# An antibody Fv against a bacterial DUF433 domain-containing protein

A loop tyrosine is the most distinctive residue of the site examined here on a bacterial DUF433 domain-containing protein. Around it lie a proline, a methionine and several charged side chains.

Target sequence: MLGFDRITFDPRIMAGQACIRGMRVPVSLILNLVANGKTVAEIIEDYPYLEPEDIQQSLMYAAWLAREQVYPIVGEKAG

Starting Fv: VH: QITLKESGPTLVKPTQTLTLTCTVSGFSVKDNDIHWIRQPPGKALEWLGVIFRDDRKPYNAAFMSRLTITKDNSKNQVVLTMNNMDPVDTATYYCARFNLLLNAFDYWGQGTLVTVSS VL: DIQMTQSPSSLSASVGDRVTITCKASQDIDDALAWYQQKPGKAPKLLIYNADTRYTGVPDRFSGSGYGTDFTFTISSLQPEDIATYFCQQSDKMPHTFGQGTKLEIK

Co-folded model of the target and the binder:
């Protein structure tokens, strides 16, 4: 469980950004949509290859990154 | 070896219901998305719809009133049902796998020609 | 729906010729475009995905380029076995849509 099995890193895809299951859909896009008030259903309507768990794991991944830093610096990778 | 094969009737009368079965080997329909695409003779391919691995079933709006896609994971099969067939629905019907890593259809069935006529 | 318009609709060329086919999308699809070869009575075969990447086993003479709305497919040196219909397909939005095809013939 501790691995994020829906989060992939491939240097050939979006310069190695965290993406969903090898698709050109970065985790940052999903986080931005949620932050701007989109519901899970609305996101999937616009990106039909996504699944609700993809969105949940994106949020959990971001929460995991945020917990690793006492004072997060924008743009710095936690890891 | 990955294969998809469409089976069902090749001649259907107007107003009847078409049922086609896609039998899949070499990968699981449980874990993959299966699309239905048709090609009228001499014309462009038309995307009909998909059944996702999570059972969502988006359909092309042009067909959604008469189209149903279902699957049986234990048989590794996907079924297309299209109601109220008309001669304009004469086409070769394909099932195909969409590969998310490629963002393209990498495997297609051989296709089955369905003729709608009296 | 995103319309895909191919040009030309048919093309006649000699063995060894360079063949170019274009595809225009009615809206920006980034690089979400694939090219397929279809021989009579056969299922389509994937040739190019992500606008410019050859699928496994596809000969080097086949190539693609483009981004946004304008895309090009090229056969650098036409071979006799390349007689087929070629078409593009956008993967950016559902419904996925296809170009009407370019029928390629050998003189």
């Amino acid at each position: 469980m501790l691995g994020f099995d829906r989060i992939t890193f491939d240097p050939r895809i979006m310069a190695g950004q965290a993406c969903i299951r090898g698709m050109r859909v970065p985790v940052s896009l999903i986080l931005n949509l949620v932050a701007n008030g989109k519901t899970v259903a609305e996101i999937i309507e616009d990106y039909p290859y996504l699944e609700p768990e993809d969105i949940q794991q994106s949020l959990m991944y971001a929460a995991w990154l945020a917990r690793e830093q006492v004072y997060p610096i924008v743009g710095e990778k936690a890891g | 070896q990955i294969t998809l094969k469409e089976s069902g009737p090749t001649l259907v009368k107007p107003t009847q219901t078409l049922t086609l079965t896609c039998t899949v080997s070499g990968f699981s329909v449980k874990d993959n998305d299966i699309h239905w695409i048709r090609q009228p003779p001499g014309k462009a391919l038309e995307w009909l719809g998909v059944i996702f691995r999570d059972d969502r079933k988006p359909y092309n709006a042009a067909f959604m009133s008469r189209l149903t896609i279902t699957k049986d994971n234990s048989k590794n099969q996907v079924v297309l049902t299209m109601n109220n067939m008309d001669p304009v629905d004469t086409a070769t019907y394909y099932c195909a796998r969409f590969n998310l890593l490629l963002n393209a259809f990498d495997y297609w069935g051989q296709g089955t020609l369905v003729t709608v006529s009296s | 729906d995103i319309q895909m318009t191919q040009s030309p609709s048919s093309l006649s060329a000699s063995v060894g010729d360079r063949v170019t086919i274009t595809c225009k999308a009615s809206q920006d699809i980034d690089d979400a475009l694939a090219w397929y070869q279809q021989k009579p009575g056969k299922a389509p075969k994937l040739l190019i995905y992500n606008a410019d990447t050859r699928y496994t086993g596809v000969p080097d003479r086949f190539s693609g380029s483009g981004y946004g709305t304008d895309f090009t497919f090229t056969i650098s040196s036409l071979q006799p076995e390349d007689i087929a219909t070629y078409f593009c397909q956008q993967s950016d939005k559902m419904p996925h849509t296809f170009g009407q095809g370019t029928k390629l013939e050998i003189k």

All structures and mutation effects described here come from computation, not from experiment. Binder residues are marked HC (heavy chain) or LC (light chain) and numbered sequentially along each chain, without an antibody numbering scheme. Each candidate is made from, and compared with, the best design so far, called the reference.

In the starting model, target Tyr49 hydrogen-bonds to HC His35 and LC His96. Both also pack against it, as do HC Phe52, HC Phe98, HC Leu100 and LC Met94. Salt bridges join HC Arg53 to target Glu51 and LC Asp31 to target Arg24.

## Target Glu51 and the pocket around Tyr49

HC Arg53Lys is predicted to render the binder less potent at binding the target. In CDR-H2, the arginine packs against target Arg21 and Glu51 and pairs with the latter's charge, despite lying near the positive charges of target Arg6 and Arg21. The lysine candidate cannot be placed on the target with confidence. Charge alone therefore seems insufficient, and the longer reach or flat guanidinium group of arginine may matter.

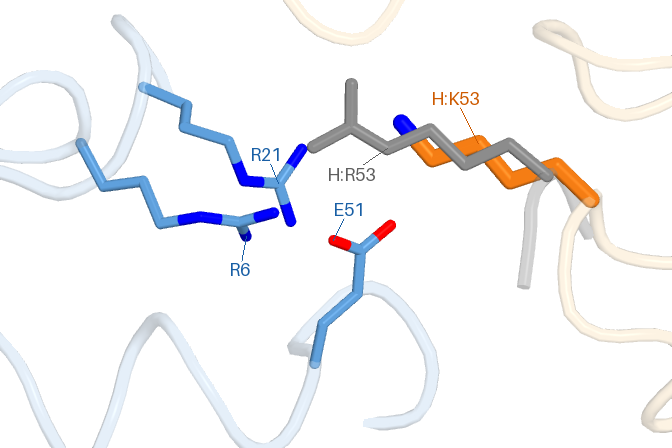
HC Arg53Lys is shown with the old side chain in gray, the new one in orange, and target Arg6, Arg21 and Glu51 in blue. Only one of the repeated predictions is pictured each time, with dashes for its possible hydrogen bonds; the text goes by what most predictions agree on, which may be fewer bonds.

If HC Asp33Val were made, predicted binding would probably be much the same. This CDR-H1 position only grazes target Tyr49 with either side chain, which may explain why a hydrophobic group can replace a charged one. Elsewhere, HC Arg53 loses its packing against target Glu51, with no evident net cost. The reference keeps its aspartate.

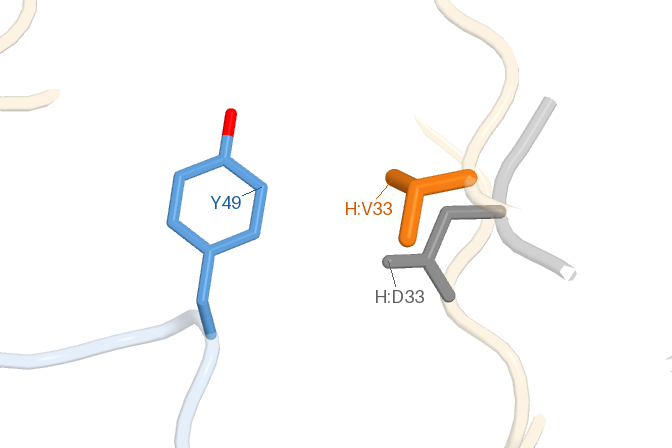
HC Asp33Val is shown beside target Tyr49.

If LC Asp52Ser/His96Tyr is introduced, binding is expected to weaken greatly. LC Asp52, in CDR-L2, has no consistent target contact, whereas LC His96, in CDR-L3, hydrogen-bonds to target Tyr49 and packs against it. No reliable complex emerges for the candidate. The larger ring at LC position 96 is the likelier cause, although the two mutations are not separated.

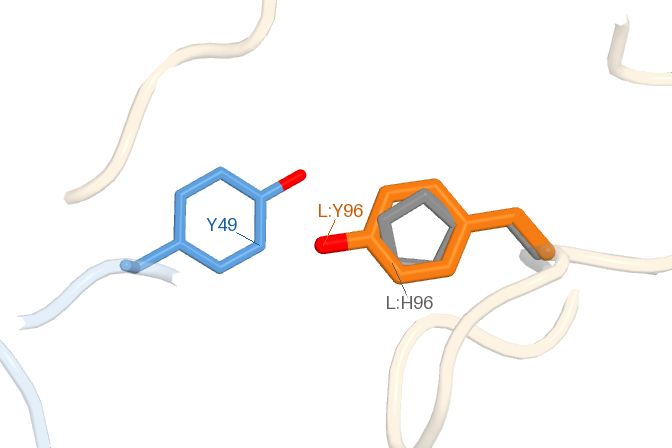
LC His96Tyr is overlaid on the reference pose beside target Tyr49.

For HC His35Tyr with LC His96Trp, computed affinity is sharply diminished versus the reference. Both histidines that hydrogen-bond to target Tyr49 give way to bulkier aromatics, and the binding mode becomes uncertain. The new rings plausibly crowd the tyrosine and misplace its hydrogen-bond partners, but the share of each mutation is unknown.

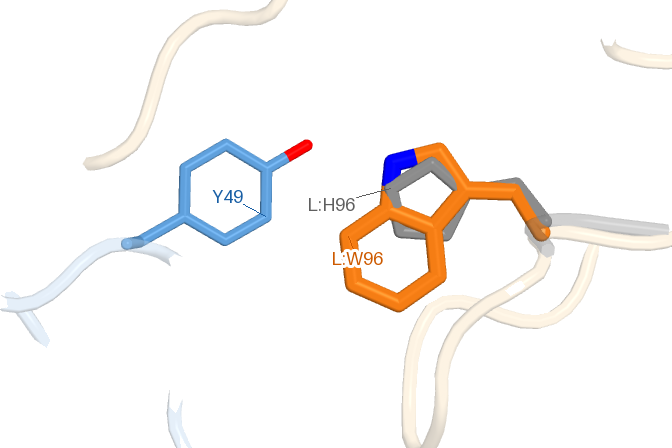
LC His96Trp is superimposed on the reference pose with target Tyr49.

## CDR-H3 against target Gly22 and Met23

The HC His35Ser/Leu100Gly candidate seems, in the model, to bind far less strongly than the reference. HC His35 supplies a hydrogen bond and packing to target Tyr49, while HC Leu100 rests against both target Met23 and Tyr49. The candidate has no dependable pose, but serine is much shorter than histidine and glycine has no side chain. Together they would probably leave the tyrosine poorly enclosed.

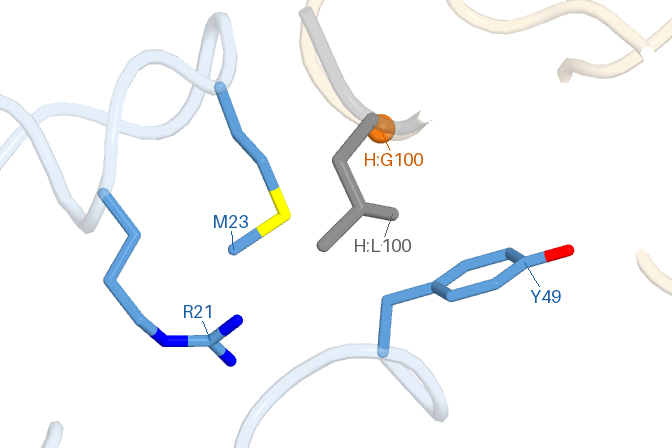
HC Leu100Gly is laid onto the reference pose with target Arg21, Met23 and Tyr49.

HC Leu100Asp on its own renders the binder far less potent in the prediction. The leucine's hydrophobic contact with target Met23 and Tyr49 gives way to an unresolved arrangement. A carboxylate is costly to remove from water, and it is probably a poor match for a thioether and an aromatic ring.

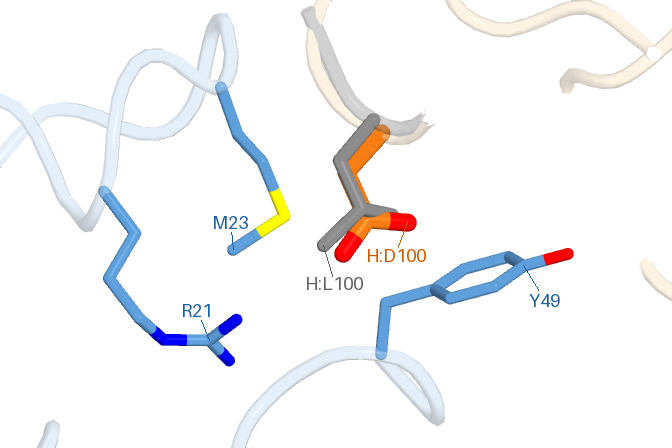
HC Leu100Asp is overlaid on the reference pose near target Arg21, Met23 and Tyr49.

If HC Leu101Pro were made, modelled binding would probably be improved. Proline lies against target Gly22 just as leucine does, and HC Asp54 gains packing against target Glu51. The local contacts do not explain the gain, though proline may help hold CDR-H3 in its bound shape by restricting the backbone. This candidate becomes the reference.

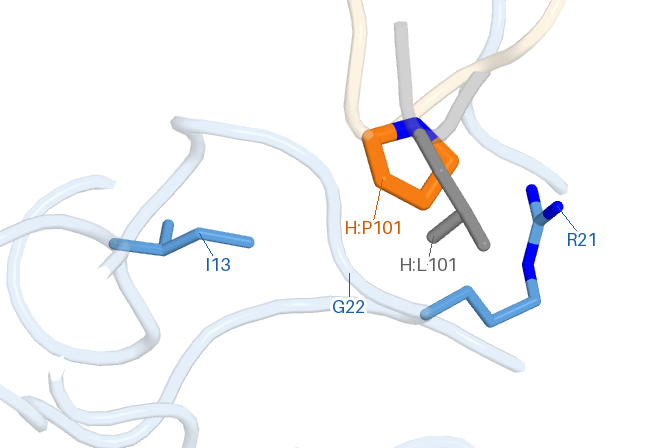
HC Leu101Pro is shown with target Ile13, Arg21 and Gly22.

## The target loop from Pro48 to Glu51

Introducing HC Asp54Gln/Arg56Tyr is predicted to weaken binding severely. In the reference, HC Asp54 touches target Glu51 despite their like charges, and HC Arg56 hydrogen-bonds to the backbone of target Pro48 and Leu50. The candidate yields no trustworthy pose. Glutamine should ease the repulsion, so loss of the arginine's backbone bonds is the more plausible cause, although neither mutation is tested alone.

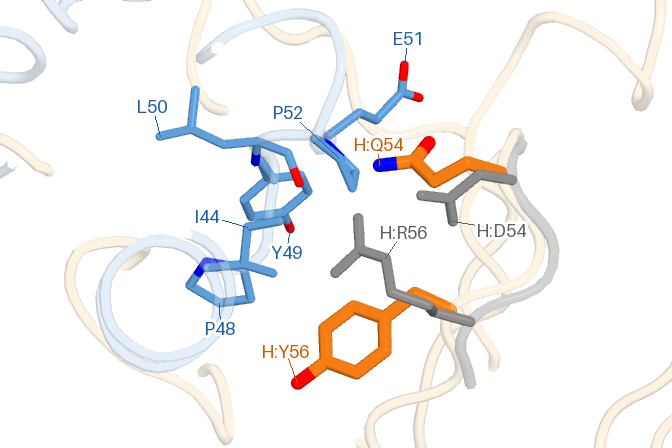
HC Asp54Gln/Arg56Tyr is laid onto the reference pose with target Ile44, Pro48, Tyr49, Leu50, Glu51 and Pro52.

With LC Ala32Tyr/Met94Leu, predicted affinity is improved over the reference. LC Ala32 makes no lasting target contact, and the tyrosine replacing it only brushes target Arg24. LC Leu94 keeps the methionine's packing against target Pro48 but not against Tyr49. Elsewhere, LC Asn50 now hydrogen-bonds to and packs against target Arg24, and HC Asp33 settles against target Tyr49. The benefit may thus be indirect, and it cannot be assigned to either mutation. Both are carried into the new reference.

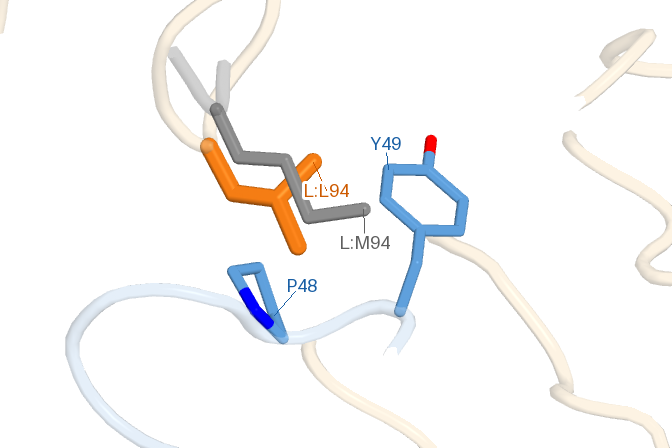
LC Met94Leu is shown with target Pro48 and Tyr49.

The model suggests that HC Arg53Ser with LC His96Tyr binds much less strongly than the reference. The mutations remove the arginine that pairs with target Glu51 and the histidine that hydrogen-bonds to target Tyr49, and no well-defined complex results. Either loss could be responsible, since both positions also change in earlier unfavorable candidates.

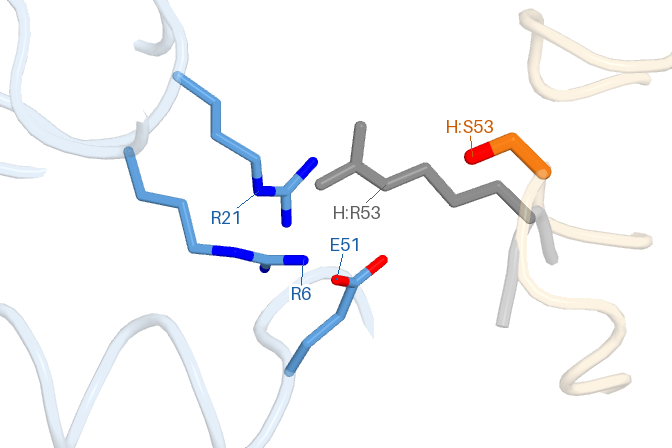
HC Arg53Ser is shown with target Arg6, Arg21 and Glu51.

## Light-chain contacts with target Arg24 and Tyr49

LC Asn50Tyr is predicted to leave the binder about as potent as before. In CDR-L2, the asparagine both hydrogen-bonds to and packs against target Arg24, whereas tyrosine keeps only the packing. A broad ring against the arginine may make up for the missing bond. The reference retains asparagine.

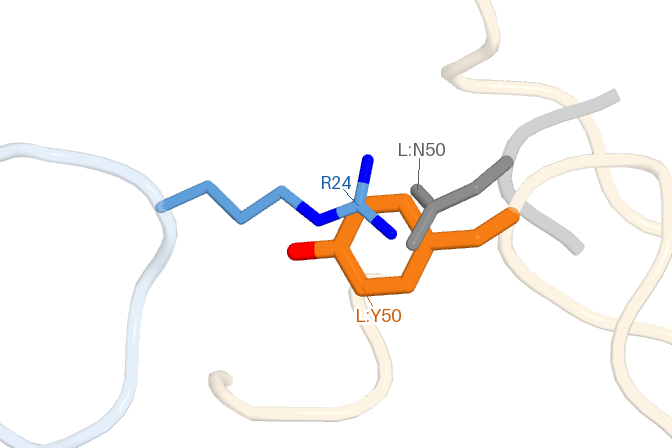
LC Asn50Tyr is shown beside target Arg24.

If LC His96Lys were made, computed binding would probably be badly compromised. The histidine hydrogen-bonds to target Tyr49, while the lysine candidate cannot be reliably positioned. Lysine can donate hydrogen bonds, but its flexible, charged chain is apparently no substitute for a compact imidazole. This single mutation supports the inference that losing LC His96 also contributes to the earlier results with tyrosine and tryptophan there.

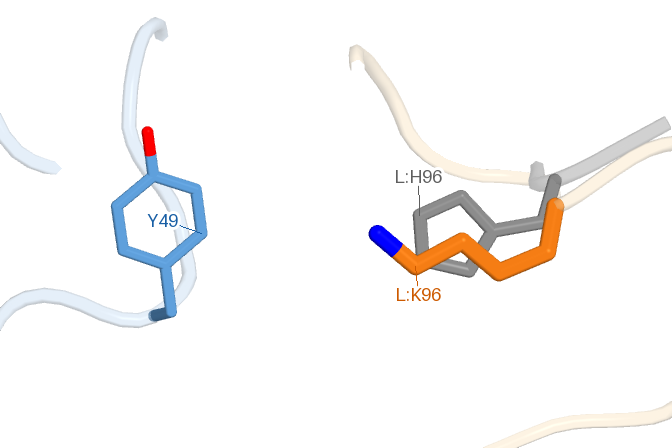
LC His96Lys is shown beside target Tyr49.

## Heavy-chain contacts with target Glu51, Glu45 and Met23

If HC Arg53Tyr is introduced, binding is expected to weaken greatly. The arginine's salt bridge to target Glu51 is unavailable to tyrosine, and the model does not settle on a pose. A flat side chain that might still lie against target Arg21 does not appear to be enough without the positive charge.

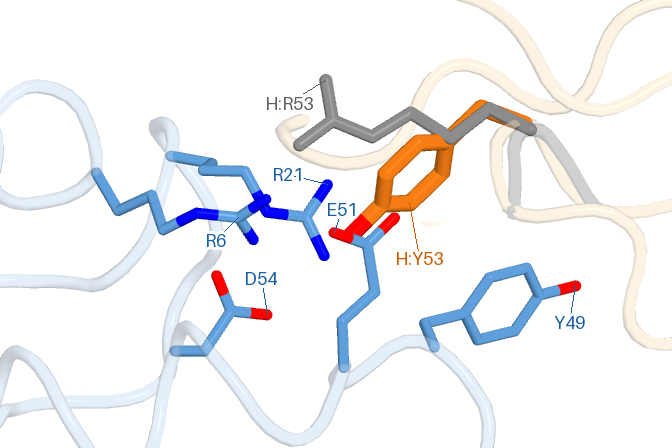
HC Arg53Tyr is overlaid on the reference pose with the target's Arg6, Arg21, Tyr49, Glu51 and Asp54.

For HC Pro58Arg, computed affinity is improved over the reference. The CDR-H2 proline has no persistent contact with the target, whereas arginine forms a salt bridge with Glu45 on a target helix. The gain probably comes from adding a charge pair while the existing contacts stay in place. The mutation joins the reference.

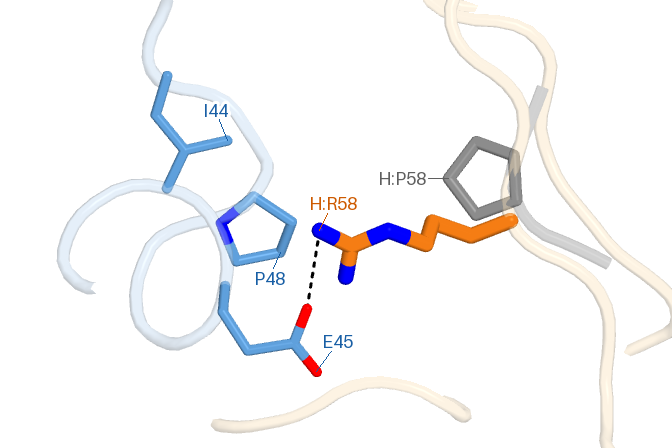
HC Pro58Arg is shown with target Ile44, Glu45 and Pro48.

The HC Arg53Gln/Leu100Tyr candidate appears in the prediction to bind far less strongly than the reference. Glutamine cannot reproduce the arginine's salt bridge to target Glu51, and tyrosine brings a larger, more polar group to the place where leucine meets target Met23 and Tyr49. The new contacts are too uncertain to describe, and either or both mutations may be responsible.

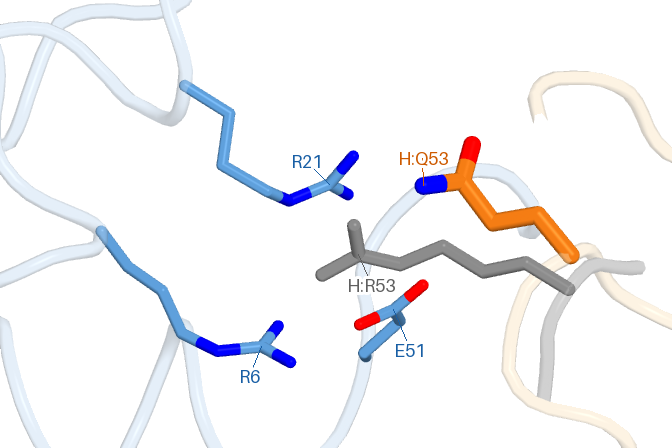
HC Arg53Gln is shown with target Arg6, Arg21 and Glu51.

HC Leu100Phe is predicted to render the binder less potent. Phenylalanine still packs against target Met23 and Tyr49, but the neighboring HC Pro101 trades its contact with target Gly22 for one with target Ile13. The ring seems to offer suitable chemistry in a less suitable shape, perhaps displacing CDR-H3. Leucine is retained.

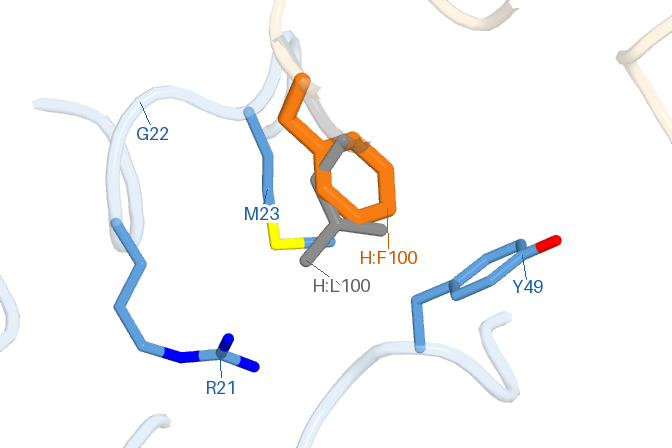
HC Leu100Phe is shown with target Arg21, Gly22, Met23 and Tyr49.

## The interface as a whole

The best design overall carries HC Pro58Arg/Leu101Pro and LC Ala32Tyr/Met94Leu. It is predicted to bind far better than the starting Fv, and its interface is modelled with confidence.

Final Fv: VH: QITLKESGPTLVKPTQTLTLTCTVSGFSVKDNDIHWIRQPPGKALEWLGVIFRDDRKRYNAAFMSRLTITKDNSKNQVVLTMNNMDPVDTATYYCARFNLPLNAFDYWGQGTLVTVSS VL: DIQMTQSPSSLSASVGDRVTITCKASQDIDDYLAWYQQKPGKAPKLLIYNADTRYTGVPDRFSGSGYGTDFTFTISSLQPEDIATYFCQQSDKLPHTFGQGTKLEIK

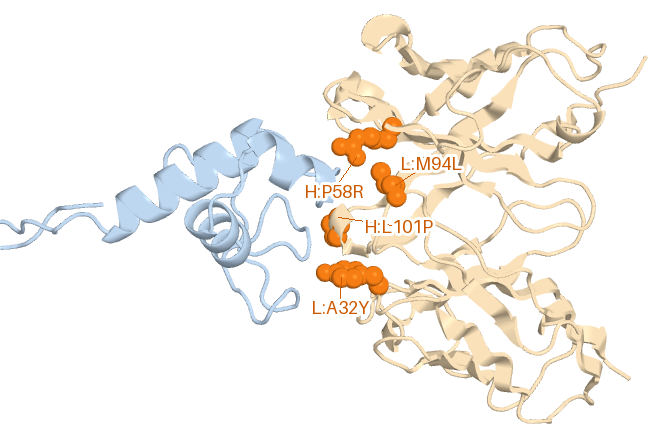
The whole final complex is shown with the target in pale blue, the binder in pale orange, and the side chains that differ from the start as orange spheres.

The predictions favor a closely fitted pocket for target Tyr49, with histidines at HC position 35 and LC position 96 as hydrogen-bond partners. The evidence is firmer for LC His96, because HC His35 changes only in combination. HC position 100 is best served by a medium-sized aliphatic side chain, leucine, spanning target Met23 and Tyr49. HC Phe52 and HC Phe98 line the same pocket but are not varied.

Around the pocket, the predictions favor arginines in CDR-H2: HC Arg53 for target Glu51, HC Arg58 for target Glu45 and, less directly supported, HC Arg56 for the backbone of target Pro48 and Leu50. They also favor proline at HC position 101, against target Gly22, and LC Tyr32 with LC Leu94 as a pair. There is some latitude at HC position 33, which accepts valine, and at LC position 50, which accepts tyrosine.

The predictions argue against replacing the pocket histidines, placing a negative charge or an aromatic ring at HC position 100, or giving up HC Arg53, even for a lysine of the same charge.